The starting design is a 119-residue nanobody that sits against the helices and C-terminal tail of an RNase III domain-containing protein from leotiomyceta. All structures and binding effects described here are computed predictions, not measurements.

Target sequence: MPSLYSPKDEALRFIQVLTGYAPNNPSLIWEALQVAGNGNTPGNKDGNKDLALVGDAILSLHVIIEGRQRHQCRERINKVESSLGANSSLARKGFKLGLESYIQGNQSQRGEISDRTMATTVEAIIGAIFVDSGCDYSVLPDVMARLGLGWPQ

Starting nanobody: QVQLQESGGGLVQPGGSLRLSCAASGFTFSDADMYWVRQAPEKGLEWVSTIDDDDPKTYYKDSVKGRFTVSRDNAKNTLYLQMNSLKPEDAAQYYCARLSPDPANPLYRGQGTQVTVSS

Computed backbone of the complex, before any changes:
Amino acid sequence: MPSLYSPKDEALRFIQVLTGYAPNNPSLIWEALQVAGNGNTPGNKDGNKDLALVGDAILSLHVIIEGRQRHQCRERINKVESSLGANSSLARKGFKLGLESYIQGNQSQRGEISDRTMATTVEAIIGAIFVDSGCDYSVLPDVMARLGLGWPQ
Amino acid sequence: QVQLQESGGGLVQPGGSLRLSCAASGFTFSDADMYWVRQAPEKGLEWVSTIDDDDPKTYYKDSVKGRFTVSRDNAKNTLYLQMNSLKPEDAAQYYCARLSPDPANPLYRGQGTQVTVSS
């Protein structure tokens, strides 16, 4: 079947299916898929890194809140946060989610997405959803659980 | 090709239990993250549970947490969903699913199995 959608539209649909989140501003989700220096967004050489900072903070907050609700000690909360937030952990999840096909890489790359780039992209998607929702934390627990990024249950 | 076949649905009273099974073939099951999703009549597809390949780690929609348990048997290429304390709102067609690389059809899923909760 020939594609009726641009690569951007295909990526946005994939992220919406993956996360269950319907964006108000799809351009934020598209920004989350942009590797720094890829040339696709004039005036934004950092790509998705700003959104990734937001996503990193939100992931940490989510793990801490869930740990507290589960009456976990601080040491256990710190251990889970470090494990789930590690680049290797986020990257493994991002590759298994199939995100590699939708990440908009730098022309100088040879087609492989590094663990660091994948982890940044996972964080950026979370950050973009948070920002797009108007900083509404309540949209994130189900998104995180769908992606396998919260406390194991 | 990827094949998923759900079974174990049926009619149950509120508070009852069912165990769903999903036979998988056509891919390396032990490497795949797997999902249960469900669809009630005239409603969209709803995510229920995720199980990864690792520990495995499991995740649940809030409304089923504590009542449903997802598990896998990699030797049998089989995914399970144990559903306890069933409620009328759990009635739906249940599908096991795996992510697809096709952006137009991002989920592989089977034909589904019907869960009906009478009250």

Residues are numbered sequentially along each chain, not by an antibody scheme. Aspartates in the binder's CDR1 and CDR2 loops face a basic patch formed by target Arg92, Lys93 and Lys96. CDR2 and the adjoining framework follow the target from Asp142 to Gln153, while CDR3 covers the nonpolar target residues Phe14, Val17, Leu18 and Leu97. Each variant is built on and compared with the incumbent, the best design so far.

## Variant 1: position 103

Here proline 103 to aspartate is examined. This CDR3 proline rests against target Glu10 and Tyr102, and its backbone hydrogen-bonds to target Arg13. Predicted binding is greatly enhanced, and the variant becomes the incumbent. Asp103 makes no lasting contact, but binder Pro101 now meets target Phe14 and Gly98, suggesting that removing the ring lets the loop settle differently.

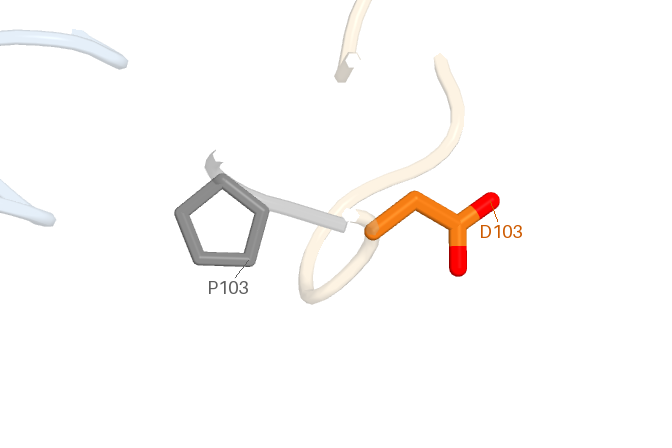
Proline 103 to aspartate, with the old binder overlaid on the new pose, the old side chain gray and the new orange; target residues, blue elsewhere, are too distant to appear. The close-ups each come from a single predicted structure, whose polar contacts are dashed; the discussion ignores those that don't recur across predictions.

## Variant 2: position 57

Lysine 57 to alanine shortens a CDR2 side chain lying against target Pro152. For this change, predicted binding is much lower, and the incumbent stands. Ala57 still touches Pro152, but binder Asp33 loses its salt bridge to target Lys93, and binder Tyr59 leaves target Gln153. The cost appears to be indirect and may depend on the surrounding residues.

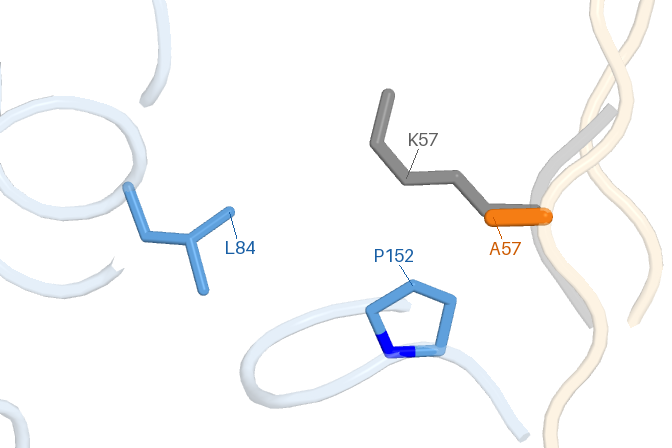
Lysine 57 to alanine, with target Leu84 and Pro152.

## Variant 3: position 35

Tyrosine 35 to phenylalanine removes the hydroxyl from a CDR1 residue that grazes target Leu97 and Arg146. In our computational screen, the change is predicted to weaken binding and is dropped. Phe35 grazes only Arg146, and binder Tyr59 and Tyr60 lose contacts with target Gln153. The hydroxyl may help align this face of the binder.

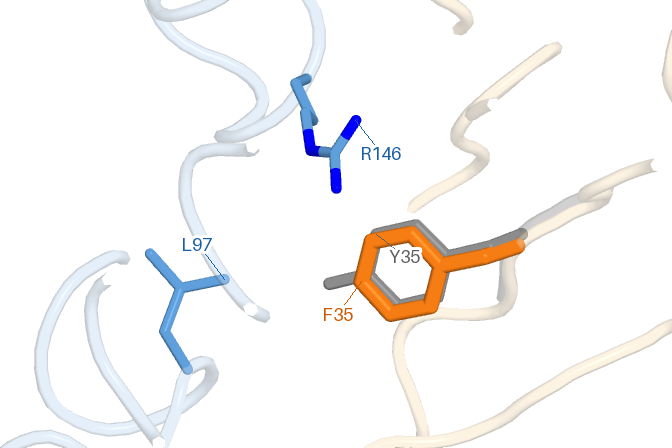
Tyrosine 35 to phenylalanine, with target Leu97 and Arg146.

## Variant 4: position 33

Here aspartate 33 to leucine is examined in CDR1, where the aspartate forms a salt bridge with target Lys93 and leans on Lys96. Modelled binding is enhanced, giving a new incumbent. Leu33 lightly touches target Lys96 and Leu97. Lys96 gains a salt bridge to binder Asp52 and loses its hydrogen bond to the backbone of binder Asp31. A nonpolar side chain plausibly suits the edge of the hydrophobic patch.

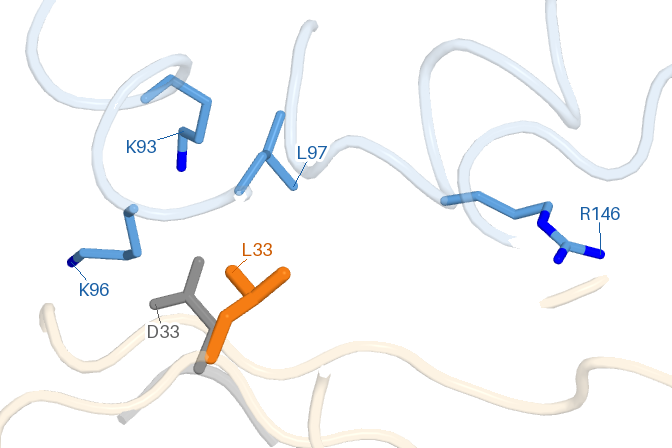
Aspartate 33 to leucine, with target Lys93, Lys96, Leu97 and Arg146.

## Variant 5: position 101

Proline 101 to glycine removes the CDR3 ring that rests on target Phe14 and Gly98. Expected binding is far lower, so proline stays. Gly101 only brushes target Tyr102, and binder Asp102 loses its hydrogen bonds to target Ser101 and Tyr102. Glycine probably sacrifices both nonpolar surface and loop rigidity.

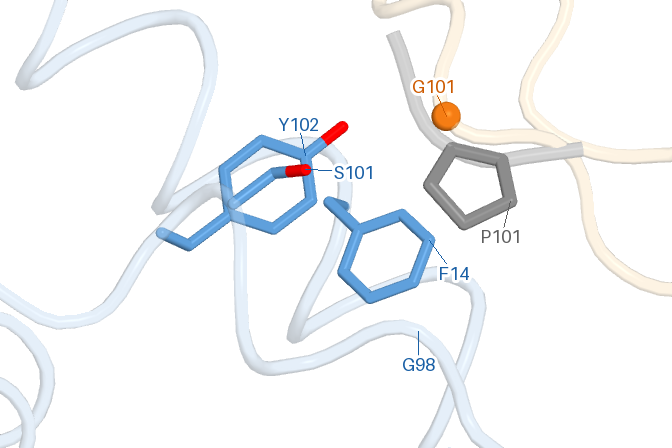
Proline 101 to glycine, with target Phe14, Gly98, Ser101 and Tyr102.

## Variant 6: position 33

Leucine 33 to tryptophan enlarges a side chain in light contact with target Lys96 and Leu97. The screen predicts much weaker binding, and leucine is retained. No reliable bound structure emerges, possibly because the indole is too bulky for this space.

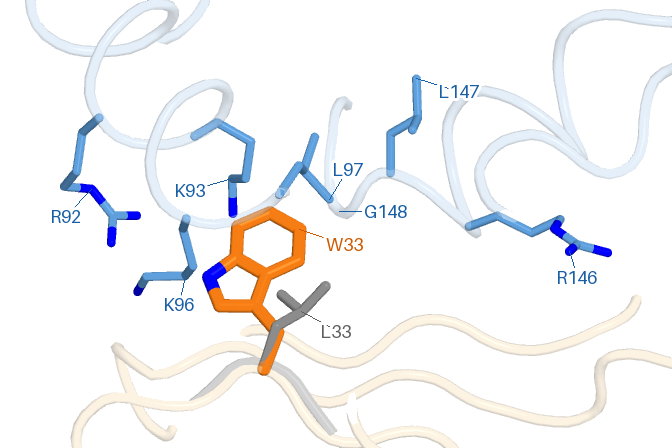
Leucine 33 to tryptophan, overlaid on the earlier pose, with target residues including Lys93, Lys96, Leu97 and Arg146.

## Variant 7: position 58

Here threonine 58 to methionine is examined, at a CDR2 position whose backbone hydrogen-bonds to that of target Gln153. Predicted binding is essentially unaffected, and the incumbent remains. Met58 keeps the bond, as is reasonable for an interaction involving neither side chain.

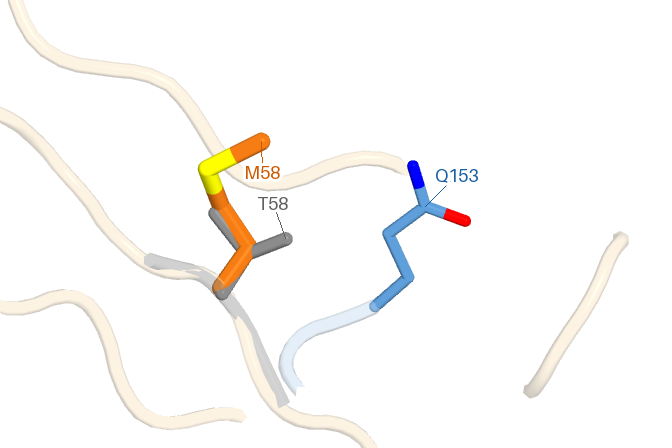
Threonine 58 to methionine, with target Gln153.

## Variant 8: position 106

Proline 106 to tyrosine replaces a CDR3 residue seated on target Phe14 and Val17. For this change, computed binding is lower, so it is set aside. Tyr106 keeps both contacts and adds packing and a hydrogen bond with target Arg13. However, binder Pro101 leaves target Gly98, and binder Asp102 loses its hydrogen bonds. Disturbing the loop seems to outweigh the local gain.

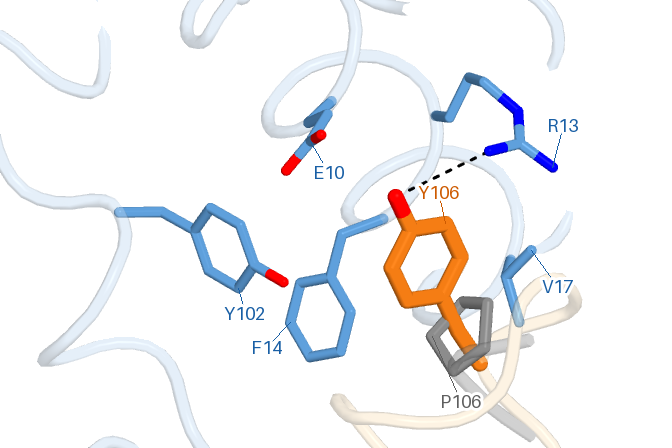
Proline 106 to tyrosine, with target Glu10, Arg13, Phe14, Val17 and Tyr102.

## Variant 9: position 35

Tyrosine 35 to histidine puts a smaller, more polar ring where tyrosine skims target Leu18, Leu97 and Arg146. It is predicted to weaken binding sharply and is not kept. The binder cannot be placed with confidence, which hints that Tyr35 matters more than its light contacts imply.

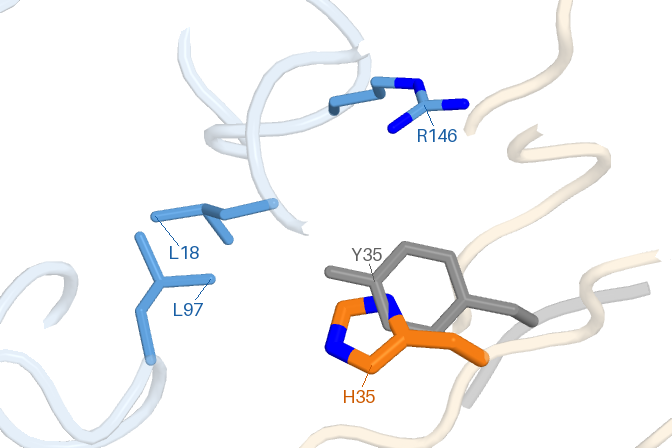
Tyrosine 35 to histidine, with target Leu18, Leu97 and Arg146.

## Variant 10: position 104

Here alanine 104 to glutamate is examined, at a CDR3 position without persistent target contact. Modelled binding is about the same, and alanine stays. Glu104 only just reaches target Arg13, probably too loosely for the opposite charges to help.

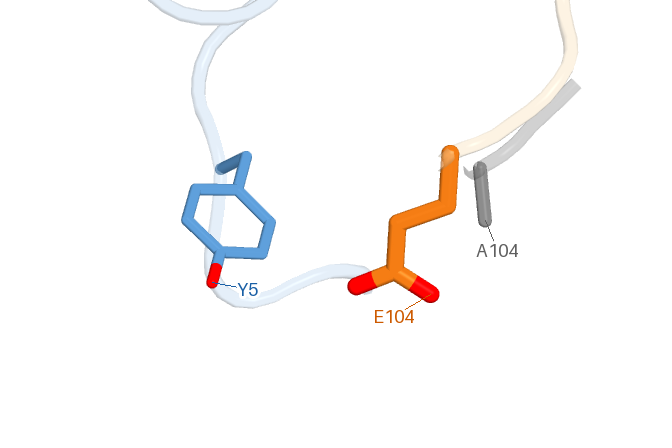
Alanine 104 to glutamate, with target Tyr5.

## Variant 11: position 107

Leucine 107 to phenylalanine enlarges a CDR3 residue that brushes target Val17. Predicted binding is much lower, leaving the incumbent in place. Phe107 sits more fully on Val17, but binder Pro101 leaves target Phe14 and Gly98, and binder Thr50 loses its hydrogen bond to the backbone of target Arg146. The larger ring may lever the binder out of position.

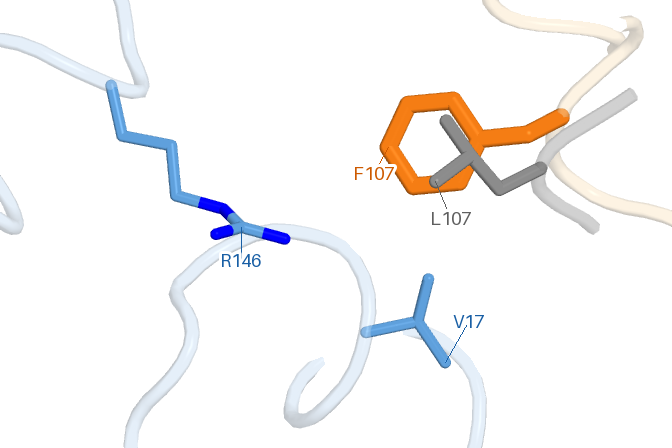
Leucine 107 to phenylalanine, with target Val17 and Arg146.

## Variant 12: position 35

Tyrosine 35 to glutamate substitutes a carboxylate for the ring bordering target Leu18, Leu97 and Arg146. Our screen predicts far weaker binding, and the change is discarded. There is no dependable pose to inspect, but burying a charge beside the target's leucines is likely to be costly.

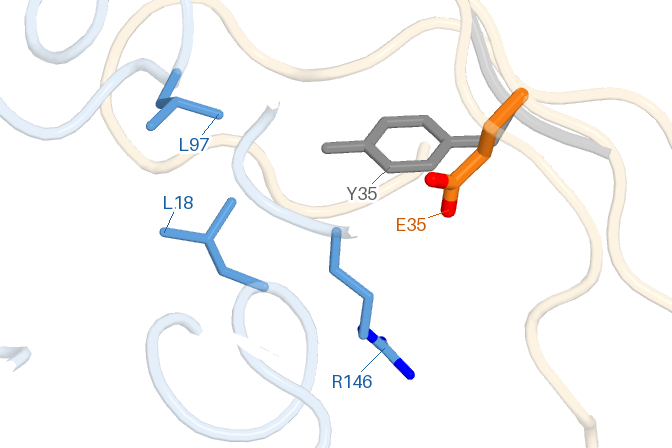
Tyrosine 35 to glutamate, overlaid on the earlier pose, with target Leu18, Leu97 and Arg146.

## Variant 13: position 33

Here leucine 33 to proline is examined, where leucine grazes target Lys96 and Leu97. Computed binding is greatly diminished, so leucine remains. The bound arrangement is uncertain. Although nonpolar, proline restricts the backbone and lacks an amide hydrogen, and it may distort CDR1.

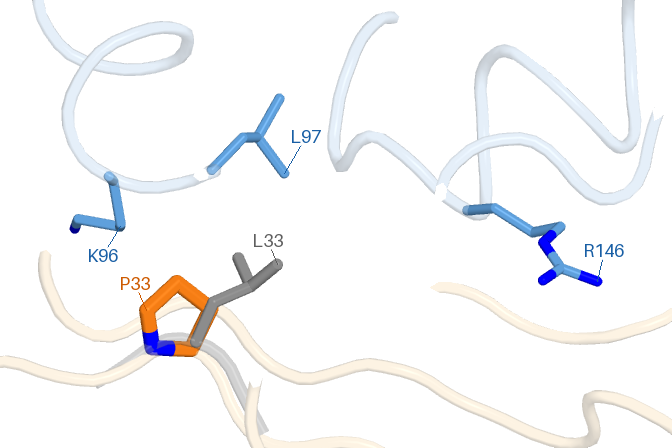
Leucine 33 to proline, overlaid on the earlier pose, with target Lys96, Leu97 and Arg146.

## Variant 14: positions 33 and 101

Leucine 33 to aspartate is paired with proline 101 to asparagine. The leucine skims target Lys96 and Leu97, and the proline lies on target Phe14 and Gly98. For the pair, predicted binding is far lower, and neither is kept. No trustworthy complex results. Asp33 alone is less favorable than leucine yet still yields a pose in variant 1, so Asn101 probably adds to the loss.

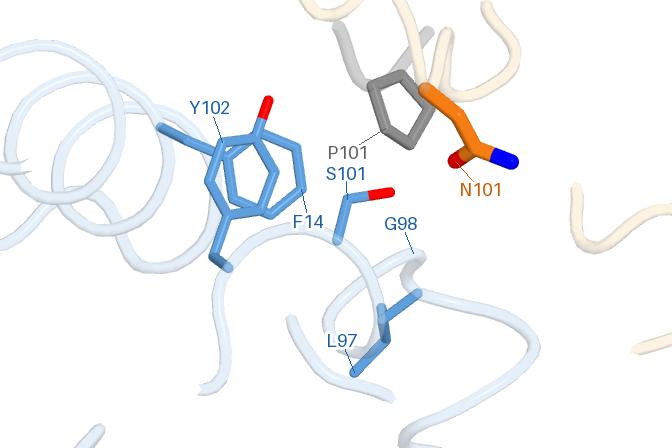
Proline 101 to asparagine, with target Phe14, Leu97, Gly98, Ser101 and Tyr102.

## Variant 15: position 102

Aspartate 102 to phenylalanine alters a CDR3 residue that hydrogen-bonds to target Ser101 and, through its backbone, to target Tyr102. The change is predicted to leave binding roughly unchanged and is not adopted. Phe102 preserves the backbone bond and rests against Ser101, so packing may offset the lost polar contact.

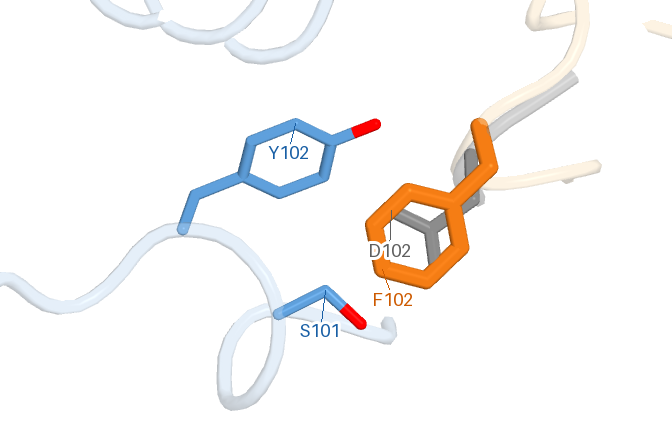
Aspartate 102 to phenylalanine, with target Ser101 and Tyr102.

## Variant 16: positions 35 and 101

Here tyrosine 35 to leucine and proline 101 to lysine are examined together. The tyrosine lightly touches target Leu18, Leu97 and Arg146, while the proline covers target Phe14 and Gly98. Expected binding is severely diminished, and the incumbent holds. No reliable pose is found, and the two effects cannot be separated, although both positions are sensitive to other single changes.

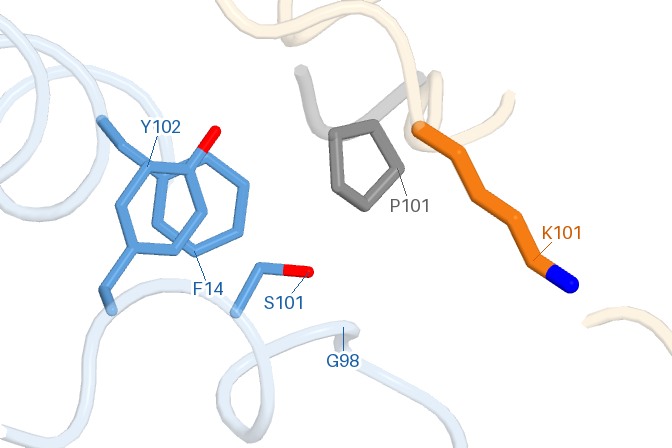
Proline 101 to lysine, with target Phe14, Gly98, Ser101 and Tyr102.

## Variant 17: positions 52 and 57

Aspartate 52 to tyrosine accompanies lysine 57 to alanine in CDR2. The aspartate forms salt bridges with target Arg92, Lys93 and Lys96, and the lysine touches target Pro152 near the like-charged Arg92. For this pair, predicted binding is higher, and both changes are carried forward.

Tyr52 lies against target Lys93, Lys96 and Gly148 and hydrogen-bonds to the backbone of target Leu147, while Ala57 keeps the Pro152 contact. Aromatic packing may replace the salt bridges, and losing the lysine may ease repulsion. Ala57 fares poorly in variant 2, where binder Asp33 and Asp52 are present, so its effect may depend on context. Tyr52 is never tested alone, and the gain can be assigned only to the pair.

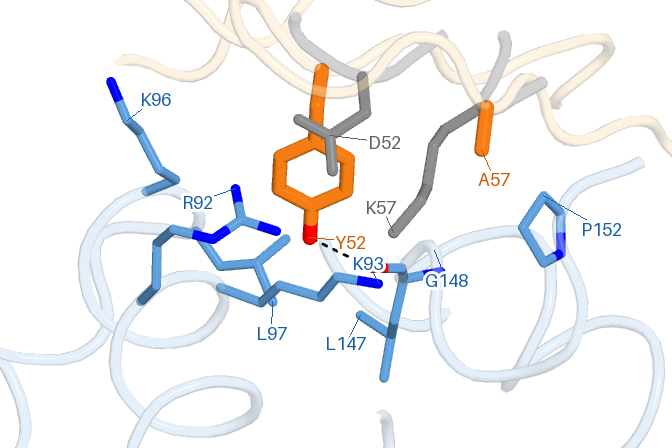
Aspartate 52 to tyrosine and lysine 57 to alanine, with target Arg92, Lys93, Lys96, Leu97, Leu147, Gly148 and Pro152.

## The resulting interface

The best design overall is variant 17, which carries Leu33, Tyr52, Ala57 and Asp103. It has a confidently modelled interface and is predicted to bind far better than the start.

Final nanobody: QVQLQESGGGLVQPGGSLRLSCAASGFTFSDALMYWVRQAPEKGLEWVSTIYDDDPATYYKDSVKGRFTVSRDNAKNTLYLQMNSLKPEDAAQYYCARLSPDDANPLYRGQGTQVTVSS

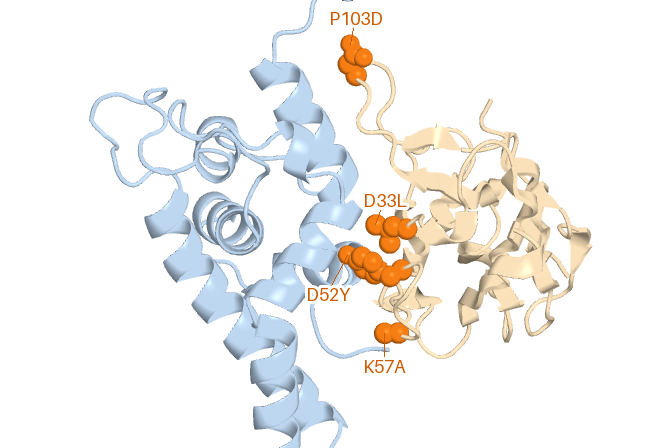
The final complex, with the target pale blue, the binder pale orange and side chains that differ from the start as orange spheres.

At the target's basic patch, the predictions favor mixed chemistry: binder Asp53 and Asp54 pair with target Lys96 and Arg92, while Leu33 and Tyr52, the latter in company with Ala57, supply packing. Toward the target's tail, binder Trp47 and Tyr59 provide aromatic surface, Thr50, Thr58 and Tyr59 bond to the target backbone, and Lys61 pairs with target Asp142.

Over the hydrophobic patch, the predictions favor a CDR3 with compact nonpolar residues, namely Leu99, Pro101, Pro106 and Leu107. They also prefer aspartate to proline at binder position 103, probably for loop shape rather than charge, since Asp103 ends up beside target Glu10 with its backbone bonded to target Arg13. Binder positions 58, 102 and 104 tolerate the changes tried. The predictions argue against replacing binder Tyr35 or Pro101, against tryptophan or proline at 33, and against aromatic rings at 106 or 107 that gain local contact at the expense of the rest of the loop.